Mutations in a minibinder against a Mucilaginibacter nuclear transport factor 2 family protein

Target sequence: MKNIADNIRLYVSAWNEKTPEAIKAILLACCEPNITYTDKQTPQFSGIDALVDLIMNSYQLVPGRVITLQSEPEYFDGHAYYGWGIIIPGVGERAGRDYMIYDENHRIVEIVGFLPVS

Starting binder, 67 residues: MSREERLEAAVERYERNMEKAGEVFAEIAEDGSGMSPEALAAFEARVKADLVDRFLARLEAVLRGED

Structure prediction before any mutation:
């Protein structure tokens, strides 16, 4: 059984996969099937397939970007908070944050993204 | 561990979790989350309510001897 730290690393790694199939395989391993996601630019949605679509579409919006985990996550009773980076070719790196809620099986249930401020 | 000690541990865990949540949301607000103040406040309230619910469930389990 994987712990939440492993599952967060898996989730972040999914953002750097190149195919929907590879992304989905990772997300199924670390996320609850009805996972919800929202950020400033994205009205809340649910489900693994929708999250795969978000990740694939981000390559269209920001070609060549790479996502990094920038801080050791802080954990508190089914909640997690960590910093991430987005490396944008020709621009540089910008920082963001994710807030997560996870269940007793360490599957990610909800993600709220806090995007970089321009 | 006695029942009293388990109850005290549950309270201490709750206090630590609420303090950490406060620190996290202060950091988000300071960093400029891009989220409206109303949306951020609503999310923070929901997070803290979830922490309260988890605390109450833990207290109930201790009192019933199911922890």
């Amino acid at each position: 059984m994987k712990n939440i730290a492993d599952n967060i690393r898996l989730y972040v790694s999914a953002w750097n996969e190149k195919t929907p199939e590879a992304i989905k395989a990772i997300l199924l391993a670390c996320c609850e099937p009805n996972i919800t996601y929202t950020d400033k630019q994205t009205p809340q949605f649910s489900g693994i397939d929708a999250l795969v679509d978000l990740i694939m579409n981000s390559y269209q919006l920001v070609p060549g970007r790479v996502i990094t985990l920038q801080s050791e996550p802080e954990y508190f009773d089914g909640h997690a908070y960590y910093g991430w980076g987005i490396i944008i070719p020709g621009v540089g790196e910008r920082a963001g944050r994710d807030y997560m809620i996870y269940d007793e099986n360490h599957r990610i249930v909800e993600i709220v993204g806090f995007l970089p401020v321009s | 561990m006695s029942r009293e000690e388990r109850l005290e541990a549950a309270v201490e865990r709750y206090e630590r979790n609420m303090e950490k949540a406060g620190e996290v949301f202060a950091e988000i607000a300071e960093d400029g989350s891009g989220m409206s103040p109303e949306a951020l406040a609503a999310f923070e309230a929901r997070v803290k309510a979830d922490l309260v619910d988890r605390f109450l469930a833990r207290l109930e389990a201790v009192l019933r001897g199911e922890d």

The site lies mostly on the target's strands, where F76, H79, Y81, Y99, V112 and F114 offer rings and nonpolar surface alongside charged E74, R97 and E110. Target D77 sits in a loop. The binder meets this face with two helices and their connecting loop. All structures and effects on binding here are computed, not measured. Each mutant is made from the working design, the best so far, and compared with it.

Mutant 1. F43Q/D50L changes two helix 2 residues: F43 rests against target Y99, V112 and F114, and D50 hydrogen-bonds to target H79. The pair is predicted to fall far short of the starting design, which is kept. No reliable binding pose emerges. Losing the aromatic packing, the hydrogen bond or both could be responsible.

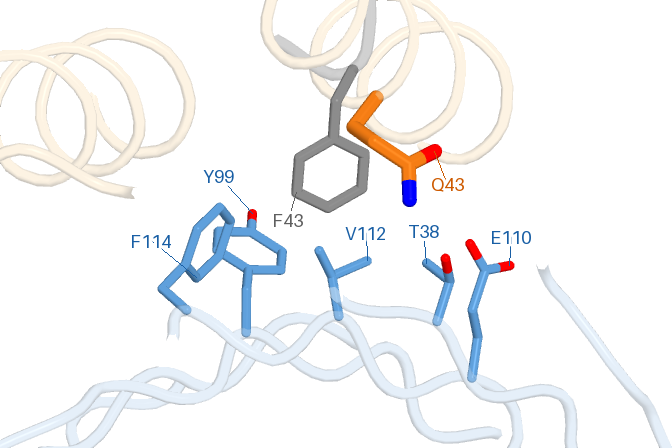
F43Q near target Y99, V112 and F114, with the old side chain gray, the new one orange and target residues blue. In every panel, a dashed line is a polar contact in that particular model; the description keeps to bonds found in a majority of the models.

Mutant 2. R54K replaces a helix 2 arginine that hydrogen-bonds to the backbone of target D77 and lies against D77 and G78. The mutation likely favors complex formation and enters the working design. Lysine keeps both D77 interactions but leaves G78. Binder A21 gains contact with target F76 as V24 loses it, and binder K20 gives up its salt bridge to target E74. The smaller charged group may let the helices settle differently.

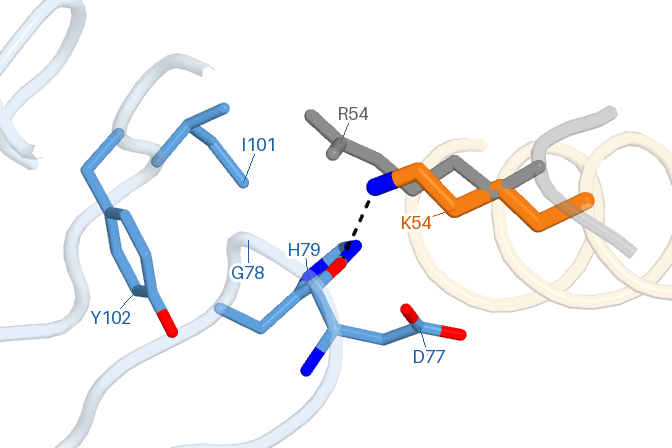
R54K beside target D77, G78 and H79.

Mutant 3. F43R/K54Y alters helix 2 at the ring lying on target Y99, V112 and F114 and at the lysine bonded to the target's D77 backbone. Predicted binding is greatly reduced, and the pair is dropped. The binder cannot be placed with confidence. A charge on a nonpolar patch and a bulky ring beside an acidic loop are both plausible causes.

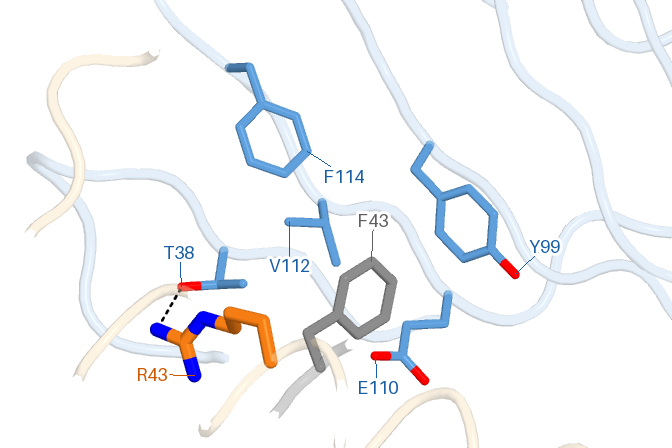
F43R with target Y99, E110, V112 and F114.

Mutant 4. S33I/K54T changes a loop serine touching target F114, along with the helix 2 lysine at target D77. The modelled interaction is weakened, so neither is kept. I33 reaches target R97, F114 and L115, and binder G34 forms a backbone hydrogen bond with L115, but T54 only grazes D77. The added loop contacts may not make up for the lost lysine.

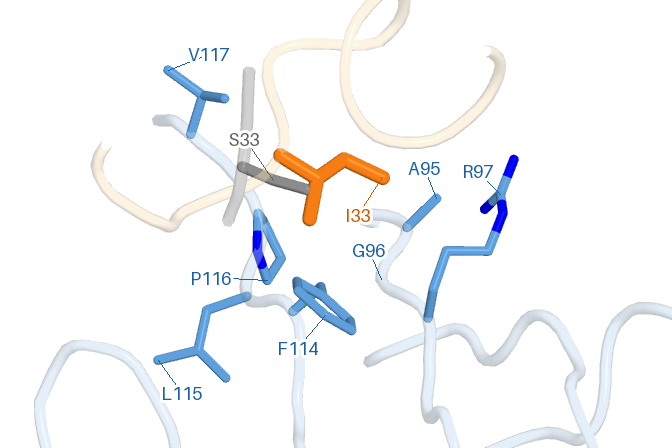
S33I among target R97, F114 and L115.

Mutant 5. In V47T/K54Y, both in helix 2, the old valine contacts target H79 and Y99 and the old lysine bonds to target D77. This mutant loses heavily on predicted affinity and is set aside. T47 retains only H79, and Y54 touches D77 without the hydrogen bond. Binder V24 regains target F76, but L40 leaves target F114 and R58 loses its D77 salt bridge. Weaker polar anchoring at D77 may contribute.

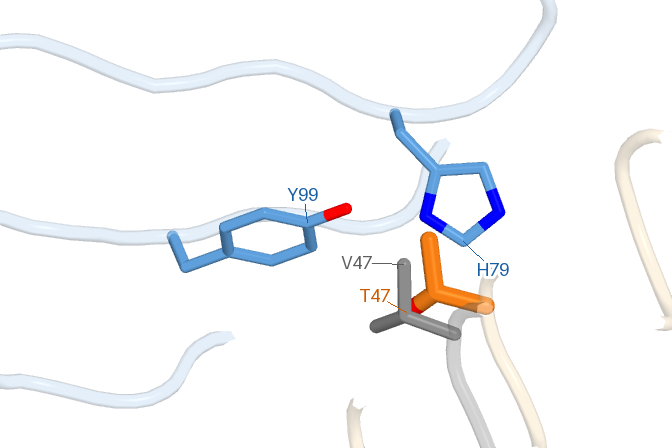
V47T next to target H79 and Y99.

Mutant 6. L51N replaces a helix 2 leucine that sits against target F76. The binder's predicted hold is much weaker, and leucine stays. Asparagine merely brushes target H79, and binder A21 also loses F76, although R13 and N17 add packing on target D77. This lone mutation suggests that F76 needs nonpolar cover that a small amide cannot supply.

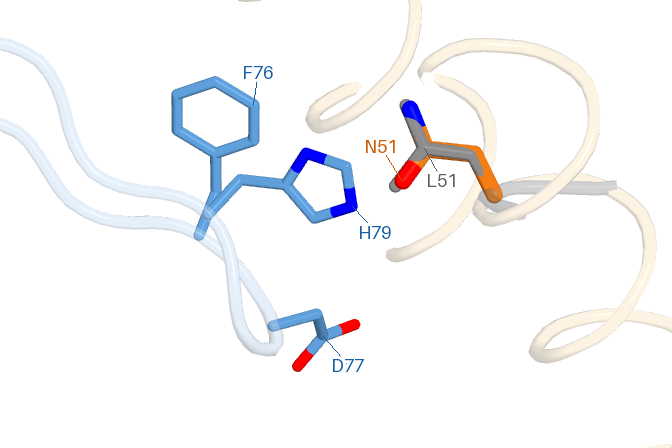
L51N with target F76, D77 and H79.

Mutant 7. A21R/R46Q changes a helix 1 alanine touching target F76 and a helix 2 arginine salt-bridged to target E110. The pair ranks far below the working design in predicted binding and is discarded. No dependable pose is found. Arginine may crowd the space beside F76, while neutral glutamine cannot form the salt bridge; their effects are not separated.

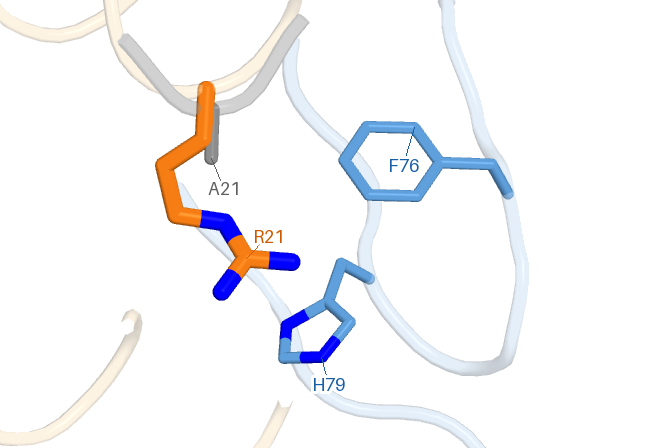
A21R near target F76 and H79.

Mutant 8. R13K/D50E keeps both charges, at the helix 1 salt bridge to target D77 and the helix 2 hydrogen bond to target H79. It likely leaves complex formation about the same and is not adopted. K13 touches D77 without a salt bridge, and E50 keeps the hydrogen bond but not the packing. Binder N17 adds D77 packing while L51 slips off target F76. These polar positions seem to tolerate similar side chains.

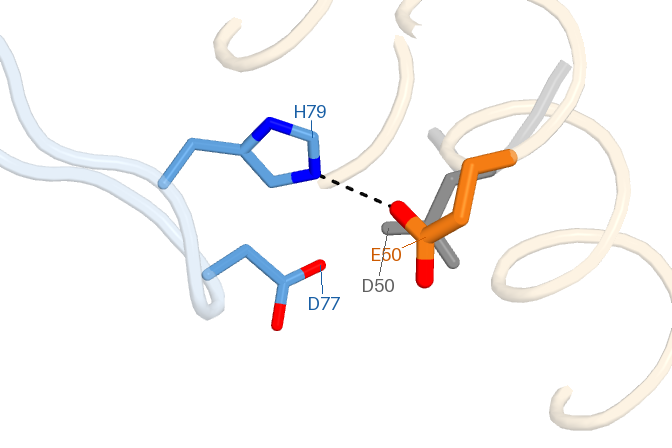
D50E beside target H79 and D77.

Mutant 9. D50P/L51I changes helix 2 neighbors, the aspartate bonded to target H79 and the leucine on target F76. Computed binding drops sharply, and the working design stands. The complex has no well-defined pose. Proline lacks a backbone NH and probably disturbs the helix, besides removing the H79 bond, so isoleucine cannot be judged separately.

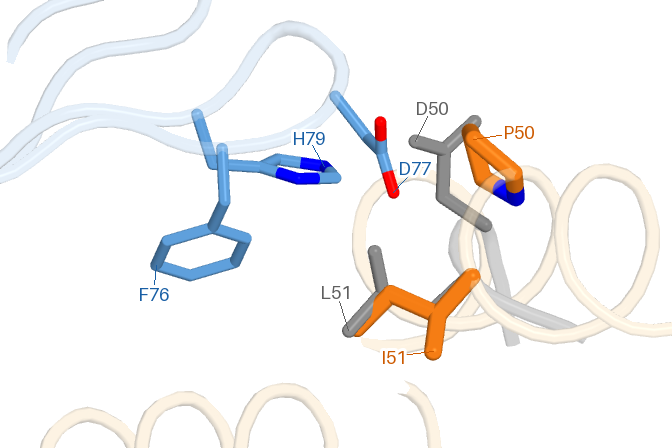
D50P/L51I with target F76, D77 and H79.

Mutant 10. L51R/R58M exchanges the helix 2 leucine on target F76 and, farther along, an arginine salt-bridged to target D77. The predicted interaction is greatly weakened, and both are rejected. R51 touches target F76 and H79 and forms its own bridge to D77, while M58 has no lasting contact. Binder K20 regains target E74. The new bridges may not repay the cost of a charge against F76 and the loss of R58.

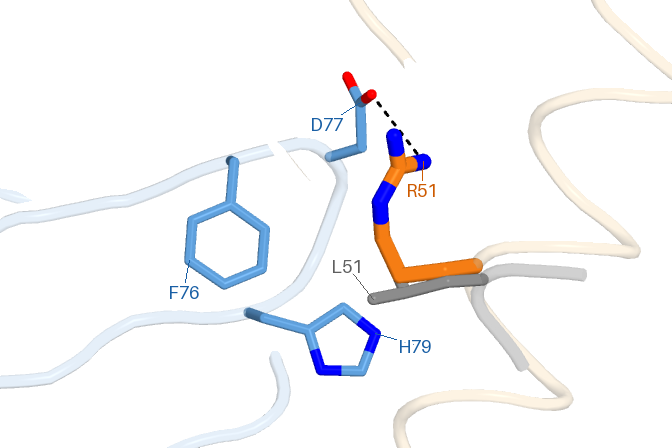
R51 of L51R among target F76, D77 and H79.

Mutant 11. K54S/R58K changes two helix 2 partners of target D77, one bonded to its backbone and one to its carboxylate. The mutant loses on predicted affinity and is not retained. Neither new residue holds a steady target contact. Serine is probably too short, and lysine at 58 keeps the charge without reproducing arginine's bridge.

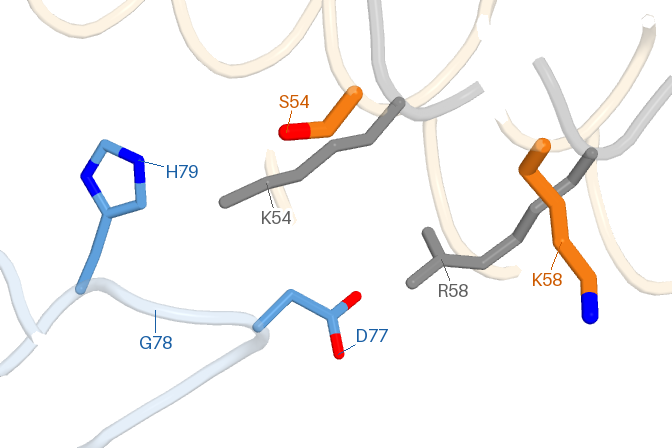
K54S/R58K near target D77 and G78.

Mutant 12. N17D/V24I lies in helix 1, where N17 touches target F76 and hydrogen-bonds to D77, and V24 contacts target Y81 and Y99. The modelled hold is stronger, and both mutations join the working design. I24 spans F76, Y81 and Y99, and binder E27 gains a hydrogen bond to Y81. D17 keeps F76 but puts a like charge near D77. Fuller packing by isoleucine may outweigh that repulsion, though neither mutation is tested alone.

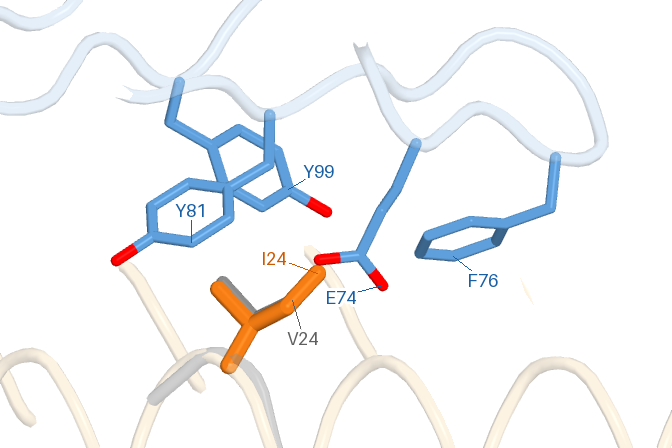
V24I among target F76, Y81 and Y99.

Mutant 13. F43I/V47S shrinks two helix 2 residues: F43, now on target Y99 and V112, and V47, on target H79 and Y99. It is predicted to underperform the working design by a wide margin and is dropped. I43 touches only target F114, and S47 only Y99. Binder L51 picks up target D77 and H79, but E27 loses its Y81 bond. Thinner nonpolar cover over Y99 and V112 is a likely cause.

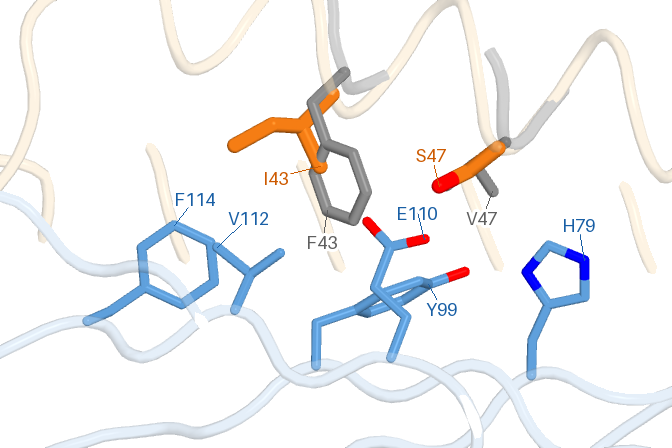
F43I/V47S with target H79, Y99, V112 and F114.

Mutant 14. A21V/V47A enlarges the helix 1 alanine on target F76 and trims the helix 2 valine on target H79 and Y99. Complex formation is likely little affected, so the working design remains. V21 keeps F76 and A47 keeps Y99. Binder L51 moves from F76 to target D77 and H79, and M35 reaches target D39. Valine at 21 may offset the volume lost at 47, and may cover F76 in place of L51.

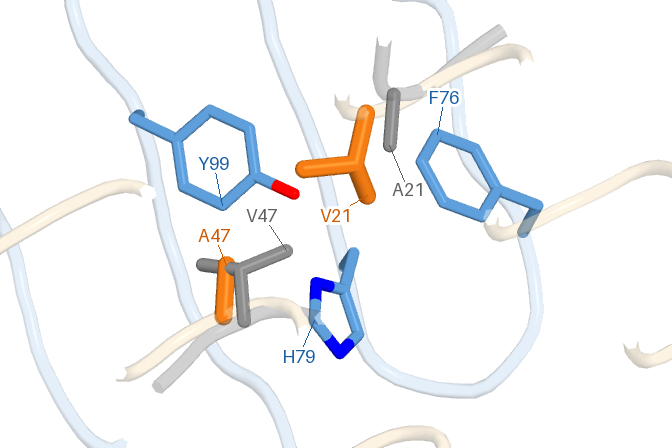
A21V/V47A with target F76, H79 and Y99.

Mutant 15. Y14N/D31R changes two helix 1 residues: Y14 has no steady target contact, and D31 by now only skims target V117. Predicted binding is enhanced, and both are carried forward. N14 also stays clear of the target, while R31 lies against target R97 despite their like charges. Binder L51 gains target H79, and L40 loses target F114. Arginines can stack, which may help, but the contacts do not clearly explain the gain or assign it to either mutation.

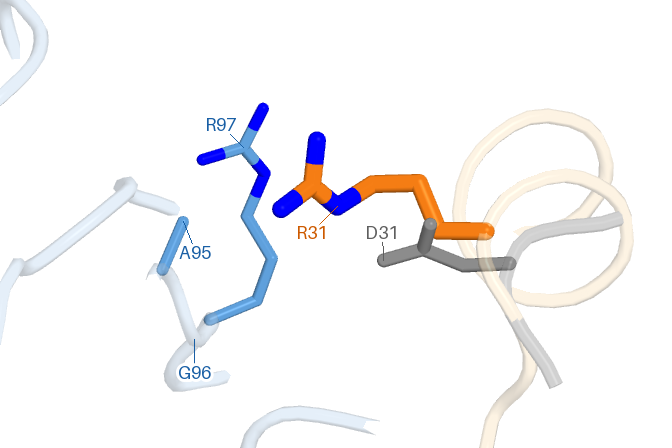
D31R beside target A95, G96 and R97.

Mutant 16. R31M/F43R replaces the helix 1 arginine on target R97 and the helix 2 ring, again covering target Y99, V112 and F114. The computed interaction is much weakened, and the pair is discarded. M31 contacts target G96 and R97, and binder L40 returns to F114. R43 salt-bridges to target E110 and keeps V112, but leaves Y99 and F114. A salt bridge seems a poor trade for aromatic packing, although M31 may share the cost.

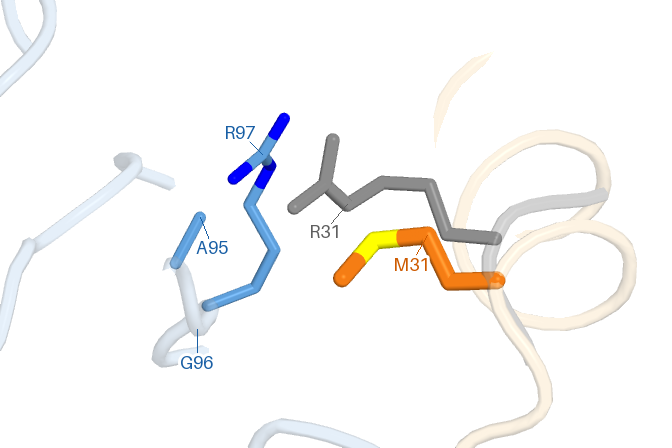
R31M next to target G96 and R97.

Mutant 17. R46K shortens the helix 2 side chain salt-bridged to target E110. The mutant loses on expected affinity, so arginine stays. Lysine still forms the bridge, and the contacts alone do not explain the loss. Arginine's broader guanidinium group may engage the carboxylate better.

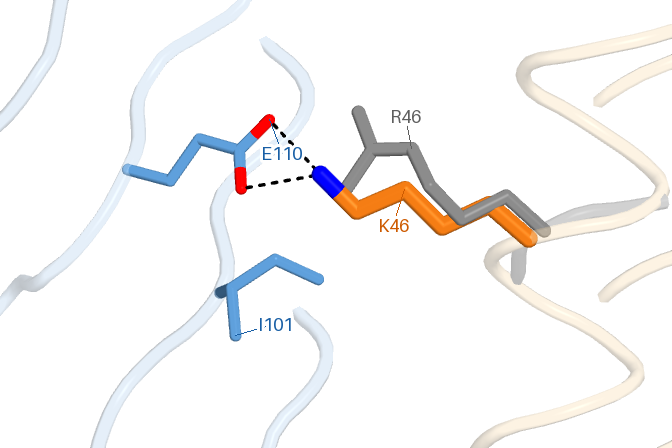
R46K with target E110 and I101.

Mutant 18. F25N/R31Y changes helix 1 at a phenylalanine on target Y99 and the arginine on target R97. The predicted hold is far weaker, and neither is kept. The pose shifts: Y31 touches target G96 and hydrogen-bonds to the A95 and G96 backbone, while N25 loses steady contact. Binder I24 also leaves Y99, and L51 leaves target H79. Uncovering Y99 may cost more than the new bonds return.

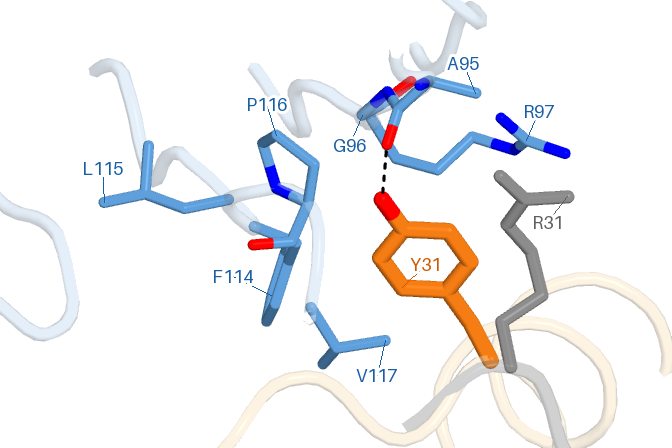
R31Y near target A95, G96 and R97.

The best design is mutant 15, carrying Y14N/N17D/V24I/D31R/R54K. It is predicted to bind far better than the start, with a confidently modelled interface.

Final binder: MSREERLEAAVERNERDMEKAGEIFAEIAERGSGMSPEALAAFEARVKADLVDKFLARLEAVLRGED

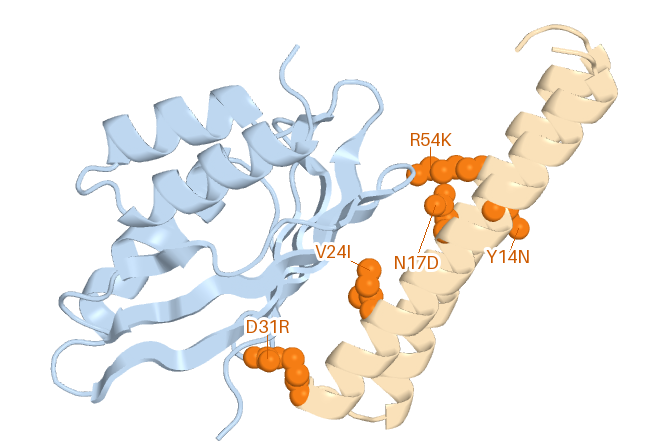
The final complex, with the target pale blue, the binder pale orange and side chains that differ from the start as orange spheres.

The predictions favor continuous nonpolar cover over this target's aromatic face. That means binder L51 and a small residue at 21 against target F76, I24 across F76, Y81 and Y99, F25 on Y99, and F43 over Y99, V112 and F114. Every mutant lacking F43 fares much worse, though each carries a second mutation. Binder 47 accepts valine, or alanine when paired with V21. Binder I28, S33 and M35 complete the cover of F114.

Around this core, the predictions favor long basic side chains facing the target's acids: binder K54 at the D77 backbone, R58 at its carboxylate, and arginine over lysine at 46 for E110. Aspartate or glutamate at binder 50 can hydrogen-bond to target H79, and binder E27 pairs with target Y81 and R97. Binder D17 and R31 are tolerated near like charges, but neither has a demonstrated benefit of its own.

They disfavor polar or charged replacements in the nonpolar core, most clearly asparagine at binder 51, and combinations with proline in helix 2 or a short or aromatic residue at 54. Extra hydrogen bonds or salt bridges do not rescue the mutants that give up core packing.